The target is a glutaredoxin domain-containing protein from candidate-phyla bacteria: MSKITIYSTATCGYCKMLKSYLQSKDIDYDEKHADQDQKLAEELYEKSGQLGVPFTIIEKEDGTVEKVLGFDRNKINSVLGIA

Our starting nanobody, numbered sequentially along its chain, is: QVQLVESGGGLVQAGGTLKLSCAASGSISDAEYMAWYRQAPGKQRELVASIYSSGIIVYADSVKGRFTISKDNAENTLYLRMNSLKPEDTAVYYCKANYERGLDELDYWGQGTQVTVSS

Backbone model:
């Protein structure tokens, strides 16, 4: 089972859409609020090279790590095997 | 549409101080975040400092303790105070503002201001 982490901010509309999409597919995720925690903002920068959200990290069962910047529904579907 | 204009660059000796300003033609209180980037000749543009609308600030490791980012929402201006300048801080410094309007994410960049630090 893939482990999904979403970096988000309180005012991020695409973050809300991404979360709603995953919830509609009954897919669990962890959320890291980058605008509310200095450590999380630094973590987002370290992993993505920038501060924009949503930024999604998908750790697959085979150890592969995929990173998705923005609400890229096609890439999310491809990585997670959603038809 | 927001225009960003940087100023305050120039030539300074190592150990010196400069204060950069970035004047915005529109409200910066609505920006998701604002940032300073820099680009030295032959290098990729890199983050120097950033500030979220929440007030959370991130600095590149190379400038921590020497540079301070701040903003003045009433004056629609972003600042970068640079202390203890080093020759390796020589670069064109760019202001960035990121806005989220509904489902649109909008990046605006200034044209840059040159900072030159001589030894």
């Amino acid at each position: 089972m893939s482990k999904i982490t979403i970096y988000s901010t309180a005012t991020c509309g695409y973050c809300k859409m991404l979360k709603s999409y995953l919830q509609s597919k009954d897919i669990d995720y962890d959320e890291k609020h980058a605008d509310q925690d200095q450590k999380l903002a630094e973590e987002l920068y370290e992993k993505s090279g920038q501060l924009g959200v949503p930024f999604t990290i998908i750790e697959k069962e085979d150890g592969t790590v995929e990173k998705v910047l923005g609400f890229d529904r096609n890439k999310i579907n491809s990585v997670l095997g959603i038809a | 549409q927001v225009q960003l204009v940087e100023s305050g660059g120039g030539l300074v000796q190592a150990g010196g101080t400069l204060k950069l300003s970035c004047a915005a033609s529109g409200s910066i209180s609505d920006a998701e975040y604002m940032a300073w980037y820099r680009q030295a000749p032959g290098k990729q543009r890199e983050l120097v400092a950033s500030i979220y609308s929440s007030g959370i600030i991130v600095y590149a490791d190379s400038v921590k303790g020497r540079f301070t980012i701040s903003k003045d929402n009433a004056e629609n201006t972003l600042y970068l105070r640079m202390n203890s300048l080093k020759p390796e801080d020589t670069a064109v410094y760019y202001c960035k503002a990121n806005y989220e309007r509904g489902l649109d994410e909008l990046d605006y960049w200034g044209q840059g201001t040159q900072v030159t630090v001589s030894s």

All structures and binding changes here are computed predictions, unconfirmed by measurement.

## Mutant 1: Y33V/I56R

For Y33V/I56R, we'd expect weaker binding than from the starting design, which remains our incumbent. Originally, Tyr33 in CDR1 rests on target Leu51, and Ile56 in CDR2 lies along target Asp35 through Gln38. The mutant cannot be placed reliably on the target, so we can only suspect that it loses useful packing.

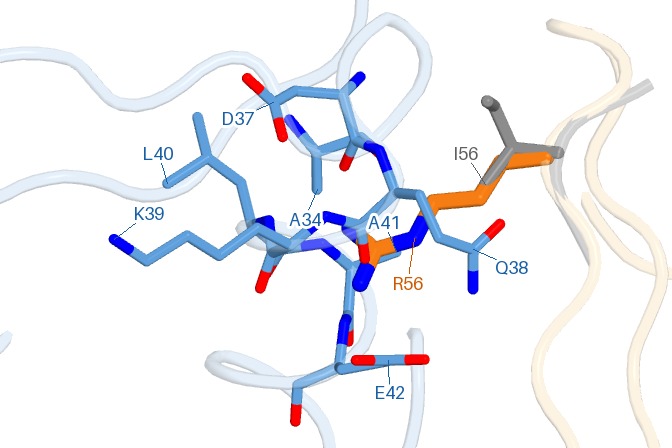
I56R is laid onto the earlier pose, with the old side chain gray, the new one orange, and target residues, including Asp37, Gln38 and Glu42, blue. Here and below, any dashes link polar atoms that lie close in one sampled model; the description keeps to bonds found in a majority of the models.

## Mutant 2: Y59S/E100D

Y59S/E100D is a keeper, predicted to bind better, and becomes the incumbent. Binder position 59 has no steady contact before or after. In CDR3, Glu100 meets target Cys12 and hydrogen-bonds to the backbone of Gly13 and Tyr14, whereas the shorter Asp100 only brushes Tyr14 and Val53. Framework Leu47 gains contact with target Leu51, but other contacts disappear, leaving the improvement largely unexplained.

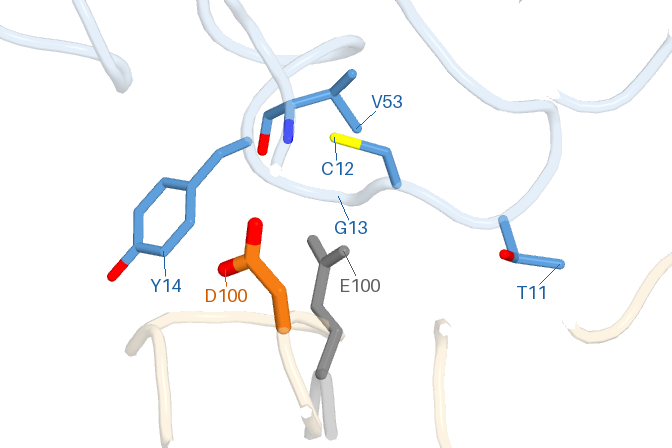
E100D is shown with target Cys12, Gly13, Tyr14 and Val53.

## Mutant 3: V58F/D100S

Once V58F/D100S is introduced, the nanobody becomes a weaker binder in the model. Its Val58 touches target Ala41, Glu42 and Leu51, while phenylalanine sits against Glu42 and Tyr45. Binder position 100 stays at the margin but loses its charge. Either replacement could be responsible.

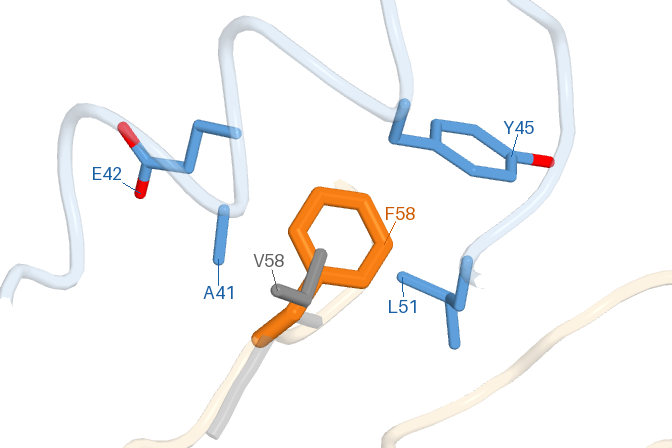
V58F appears beside target Ala41, Glu42, Tyr45 and Leu51.

## Mutant 4: S53R/I56F

Introducing S53R/I56F is predicted to raise binding, and we carry both forward. Arg53 leans on target Thr11, which serine hardly reaches. Phe56 covers the same target stretch as isoleucine, Asp35 through Gln38, perhaps more fully with its flat ring. Binder Ser54 also trades its hydrogen bond to the backbone of target Asp35 for one to the side chain. We can't credit either replacement alone.

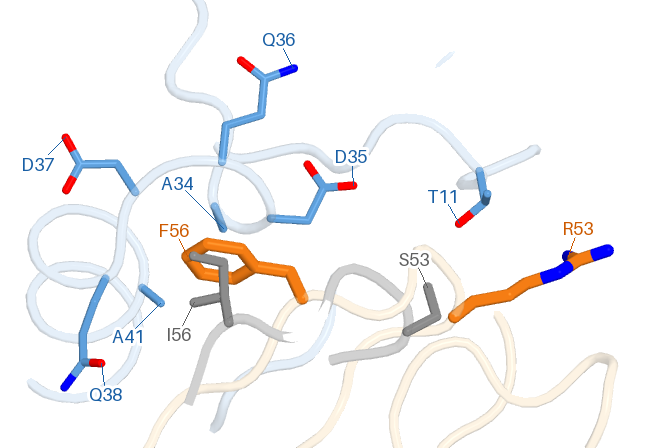
I56F and S53R are shown with target Thr11 and Ala34 through Gln38.

## Mutant 5: Y52F

For Y52F, we'd expect stronger binding than the incumbent's, so it takes over. Removing the hydroxyl sacrifices a hydrogen bond to the backbone of target Leu51. The ring keeps target Thr9 and Asp35, leaves Ala34, and now packs against Ala41 and Leu51. A buried hydroxyl must repay the cost of shedding water, and this partly nonpolar site probably suits a plain ring better.

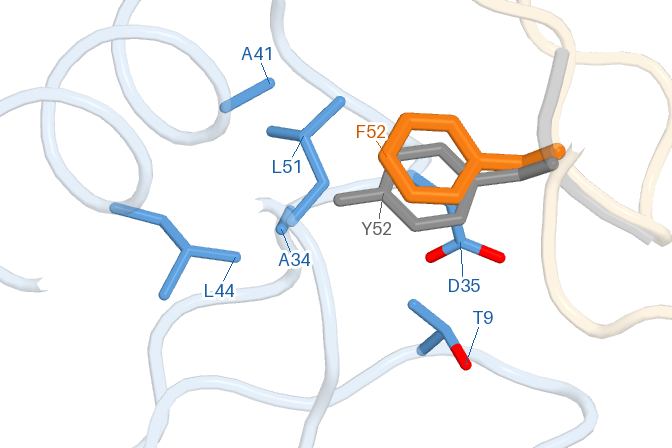
Y52F is shown among target Thr9, Asp35, Ala41 and Leu51.

## Mutant 6: S50G/F56W

S50G/F56W is one to drop, with far worse predicted binding. Binder position 50 only grazes target Leu51 either way. Trp56 keeps phenylalanine's partners, adding target Ala41 and a hydrogen bond to the Asp35 backbone. But the nanobody shifts: its Phe52 leaves target Thr9 and Asp35, and its Ser54 loses the bond to Asp35. The larger ring may displace its neighbors, or glycine may loosen their support.

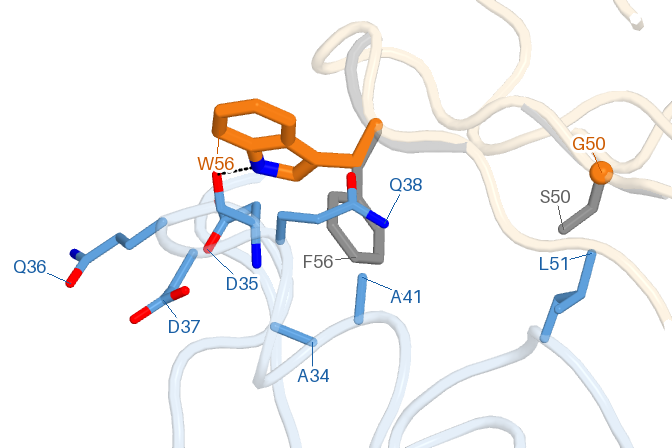
F56W and S50G appear with target Asp35, Ala41 and Leu51, the old binder laid onto the new pose.

## Mutant 7: F52H/G102V

With F52H/G102V, the nanobody becomes a much weaker binder by prediction. The incumbent's Phe52 nestles among target Thr9, Asp35, Ala41 and Leu51, while its Gly102 skims Tyr14, Gly70 and Phe71. Histidine adds polarity and valine adds bulk, but without a trustworthy structure for the mutant we can't say how either matters.

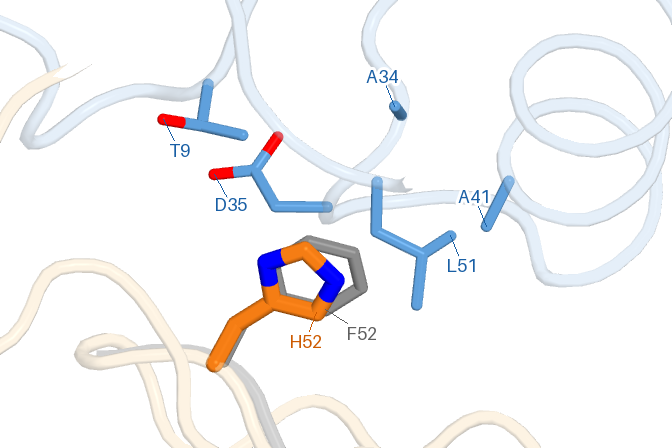
F52H is shown with target Thr9, Asp35, Ala41 and Leu51.

## Mutant 8: F52M/G102F

Introducing F52M/G102F sharply lowers computed binding. Met52 keeps target Ala41 and Leu51 and adds Ala34, but gives up Thr9 and Asp35, and binder Ser54 loses its bond to Asp35. Phe102 presses on target Tyr14 and Phe71, which glycine only skims. Flexible methionine may substitute poorly for a ring, although the loss of glycine could matter too.

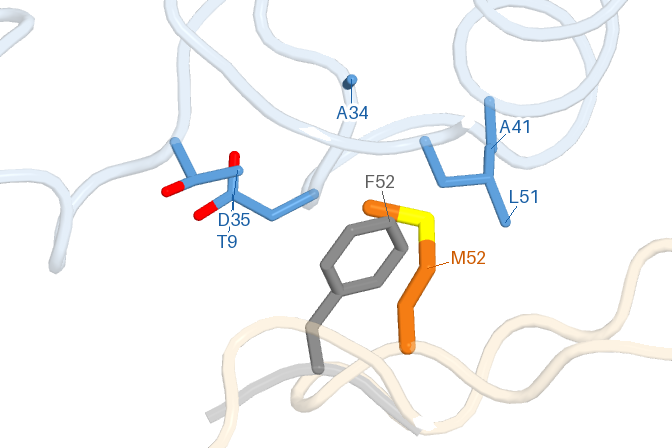
F52M appears among target Thr9, Ala34, Asp35, Ala41 and Leu51.

## Mutant 9: R53V/L103V

For R53V/L103V, we'd expect binding far weaker than the incumbent's. The valines retain the respective target partners, Thr11 and Asp72. The losses lie elsewhere: binder Phe52 leaves target Ala41 and Leu51, and binder Ser54 stops bonding to Asp35. One or both of these shorter, branched side chains may alter how the loops sit.

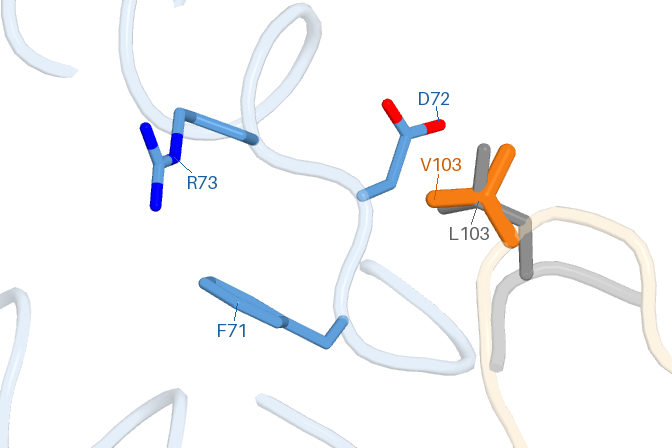
L103V is shown beside target Phe71, Asp72 and Arg73.

## Mutant 10: R101H

R101H brings no real predicted gain or loss, so the incumbent keeps arginine. Both side chains make only glancing contact with target Tyr14, which plausibly explains why the exchange matters so little here.

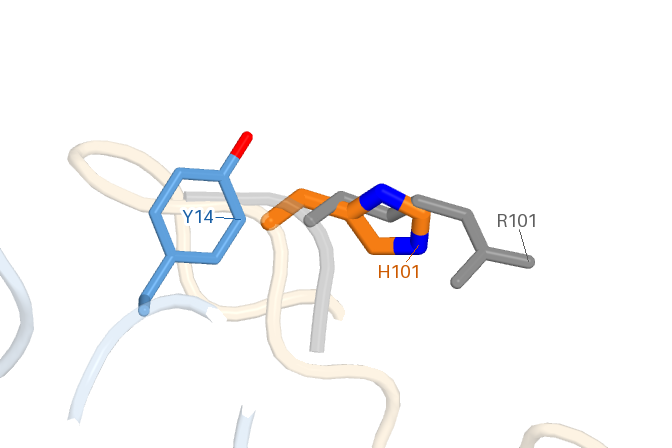
R101H is shown with target Tyr14.

## Mutant 11: N98L/E105T

Once N98L/E105T is in place, the modelled nanobody binds more weakly. Leu98 settles against target Gly52, which asparagine scarcely meets, and binder position 105 has no lasting contact in either form. These contacts don't explain the decline.

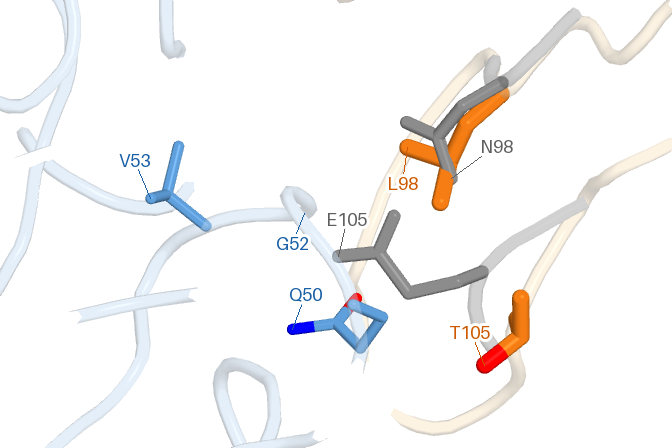
N98L and E105T appear with target Gln50, Gly52 and Val53.

## Mutant 12: E32Q/F56P

Introducing E32Q/F56P is expected to lower binding greatly. Binder position 32 switches its hydrogen bond from target Thr11 to Thr9. Pro56 still lies along target Asp35 through Gln38, but the pose moves, separating binder Arg53 from Thr11 and breaking binder Ser54's bond to Asp35. Proline's constrained backbone may reshape CDR2, though its effect isn't isolated.

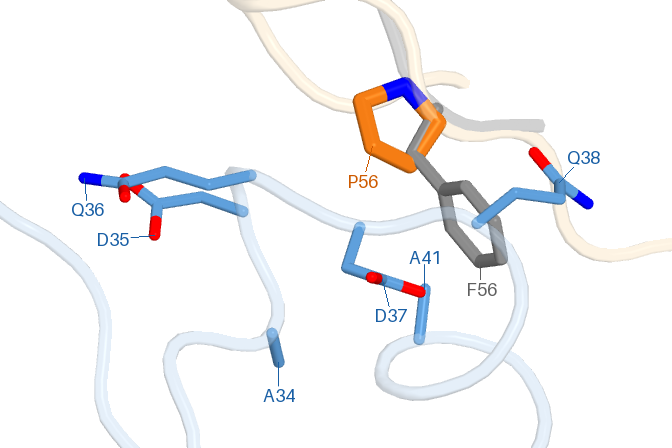
F56P appears with target Asp35 through Gln38, the old binder laid onto the new pose.

## Mutant 13: V58Y/R101H

For V58Y/R101H, we'd expect stronger binding, and this becomes the incumbent. Tyr58 keeps valine's contacts with target Gln38 and Ala41 and extends along the helix to Glu42, while binder Ile57 regains a backbone hydrogen bond to Gln38. Where Arg101 only brushes target Tyr14, histidine now fits against Gly52, Val53 and Leu69 and bonds backbone to backbone with Phe71. Since R101H alone is neutral, the gain appears to need Tyr58, either by itself or together with histidine.

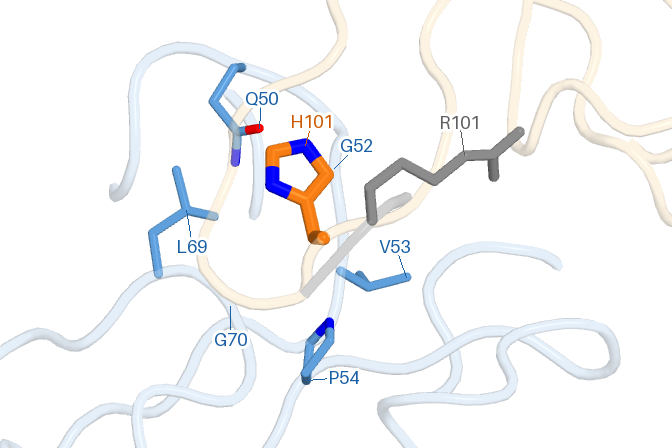
R101H appears with target Gly52, Val53 and Leu69, the old binder laid onto the new pose.

## Mutant 14: S59T/G102M

We drop S59T/G102M, which is predicted to bind worse. Thr59 forms a backbone hydrogen bond to target Gln38, and Met102 rests on target Tyr14 and Phe71, both in place of faint contacts. However, binder Tyr37, Ile57 and Leu103 lose their links to target Tyr45, Gln38 and Asp72, respectively. Those losses may outweigh the local gains.

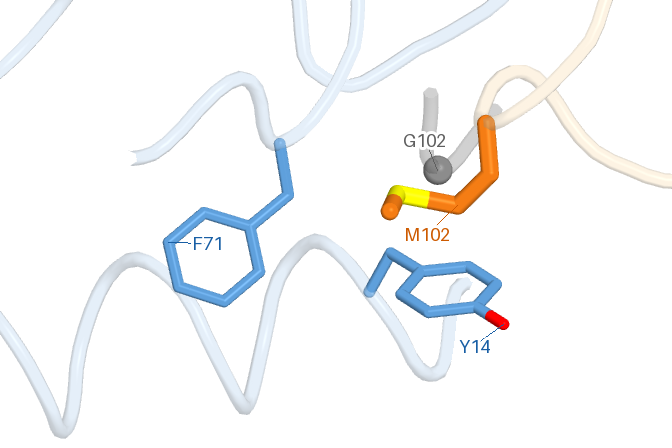
G102M is shown beside target Tyr14 and Phe71.

## Mutant 15: G102S

With G102S alone, the nanobody becomes a weaker binder in the prediction. Serine sits against target Tyr14, where glycine lightly touches Tyr14, Gly70 and Phe71, and binder Tyr33 loses its hydrogen bond to the target's Leu51 backbone. Even a small side chain carries a cost, suggesting that CDR3 needs glycine's compactness or backbone freedom here.

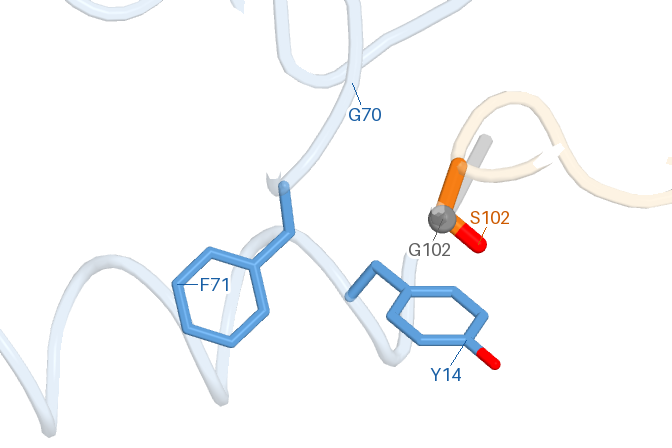
G102S appears with target Tyr14, Gly70 and Phe71.

## Mutant 16: Y33F

Introducing Y33F lowers predicted binding. The ring still rests on target Leu51, but without the hydroxyl it cannot bond to that residue's backbone, the likely cause. Compare binder position 52, where the same replacement helps: a hydroxyl's value depends on its surroundings.

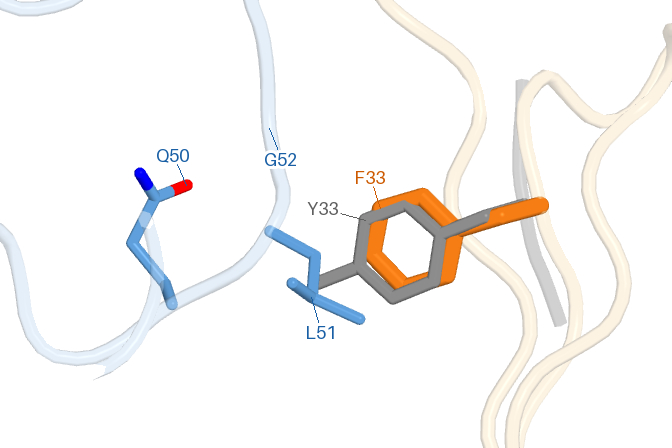
Y33F is shown with target Gln50, Leu51 and Gly52.

## Mutant 17: F56V

For F56V, we'd expect binding to fall far below the incumbent's. Valine keeps target Asp35, Gln36 and Gln38 but misses Asp37. Despite some new contacts nearby, binder Tyr33 loses its bond to target Leu51, binder Phe52 leaves that same leucine, and binder Tyr37 leaves target Tyr45. The broad ring at position 56 apparently helps seat the wider interface.

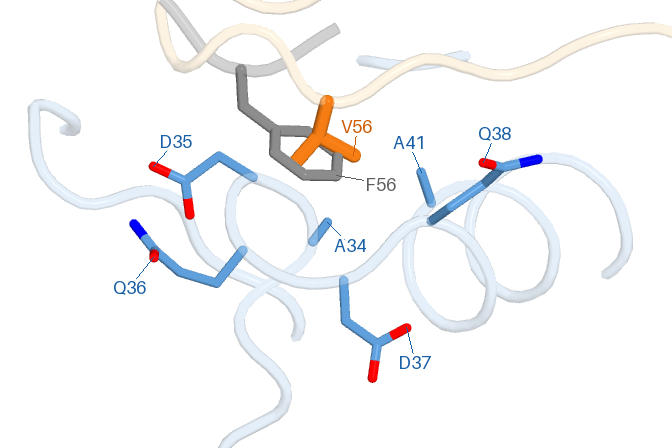
F56V appears beside target Ala34 through Gln38 and Ala41.

## What this target wants

The best design overall is mutant 13, carrying Y52F/S53R/I56F/V58Y/Y59S/E100D/R101H. It has a confidently modelled interface and is predicted to bind far better than the start.

Its sequence is: QVQLVESGGGLVQAGGTLKLSCAASGSISDAEYMAWYRQAPGKQRELVASIFRSGFIYSADSVKGRFTISKDNAENTLYLRMNSLKPEDTAVYYCKANYDHGLDELDYWGQGTQVTVSS

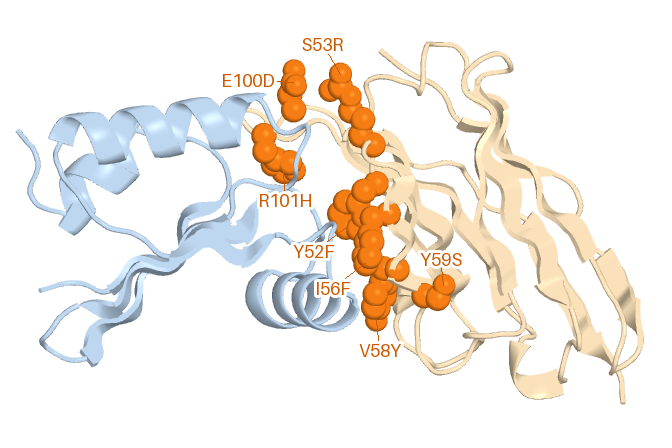
The final complex shows the target pale blue, the binder pale orange, and side chains that differ from the start as orange spheres.

The predictions favor an aromatic binder surface centered on CDR2. The clearest cases are Phe56 across target Asp35 through Gln38, Phe52 against target Thr9, Asp35 and Leu51, and CDR1's Tyr33, with its hydroxyl bonded to the Leu51 backbone. They also favor Tyr58 on the target helix, combined with His101 near target Val53 and Leu69, and glycine at binder position 102.

With less direct evidence, they support binder Glu32 and Arg53 at target Thr11, binder Ser54 bonded to target Asp35, binder Leu103 at target Asp72, and framework Tyr37 and Leu47 on target Tyr45.

In the binder, they argue against shrinking Phe56, keeping a hydroxyl on ring 52, removing the one on Tyr33, or giving position 102 a side chain. Histidine or methionine at 52 and arginine, tryptophan or proline at 56 also look unpromising, though each appears only in a double mutant. Throughout, a new local contact is worth weighing against what the rest of the modelled interface gives up.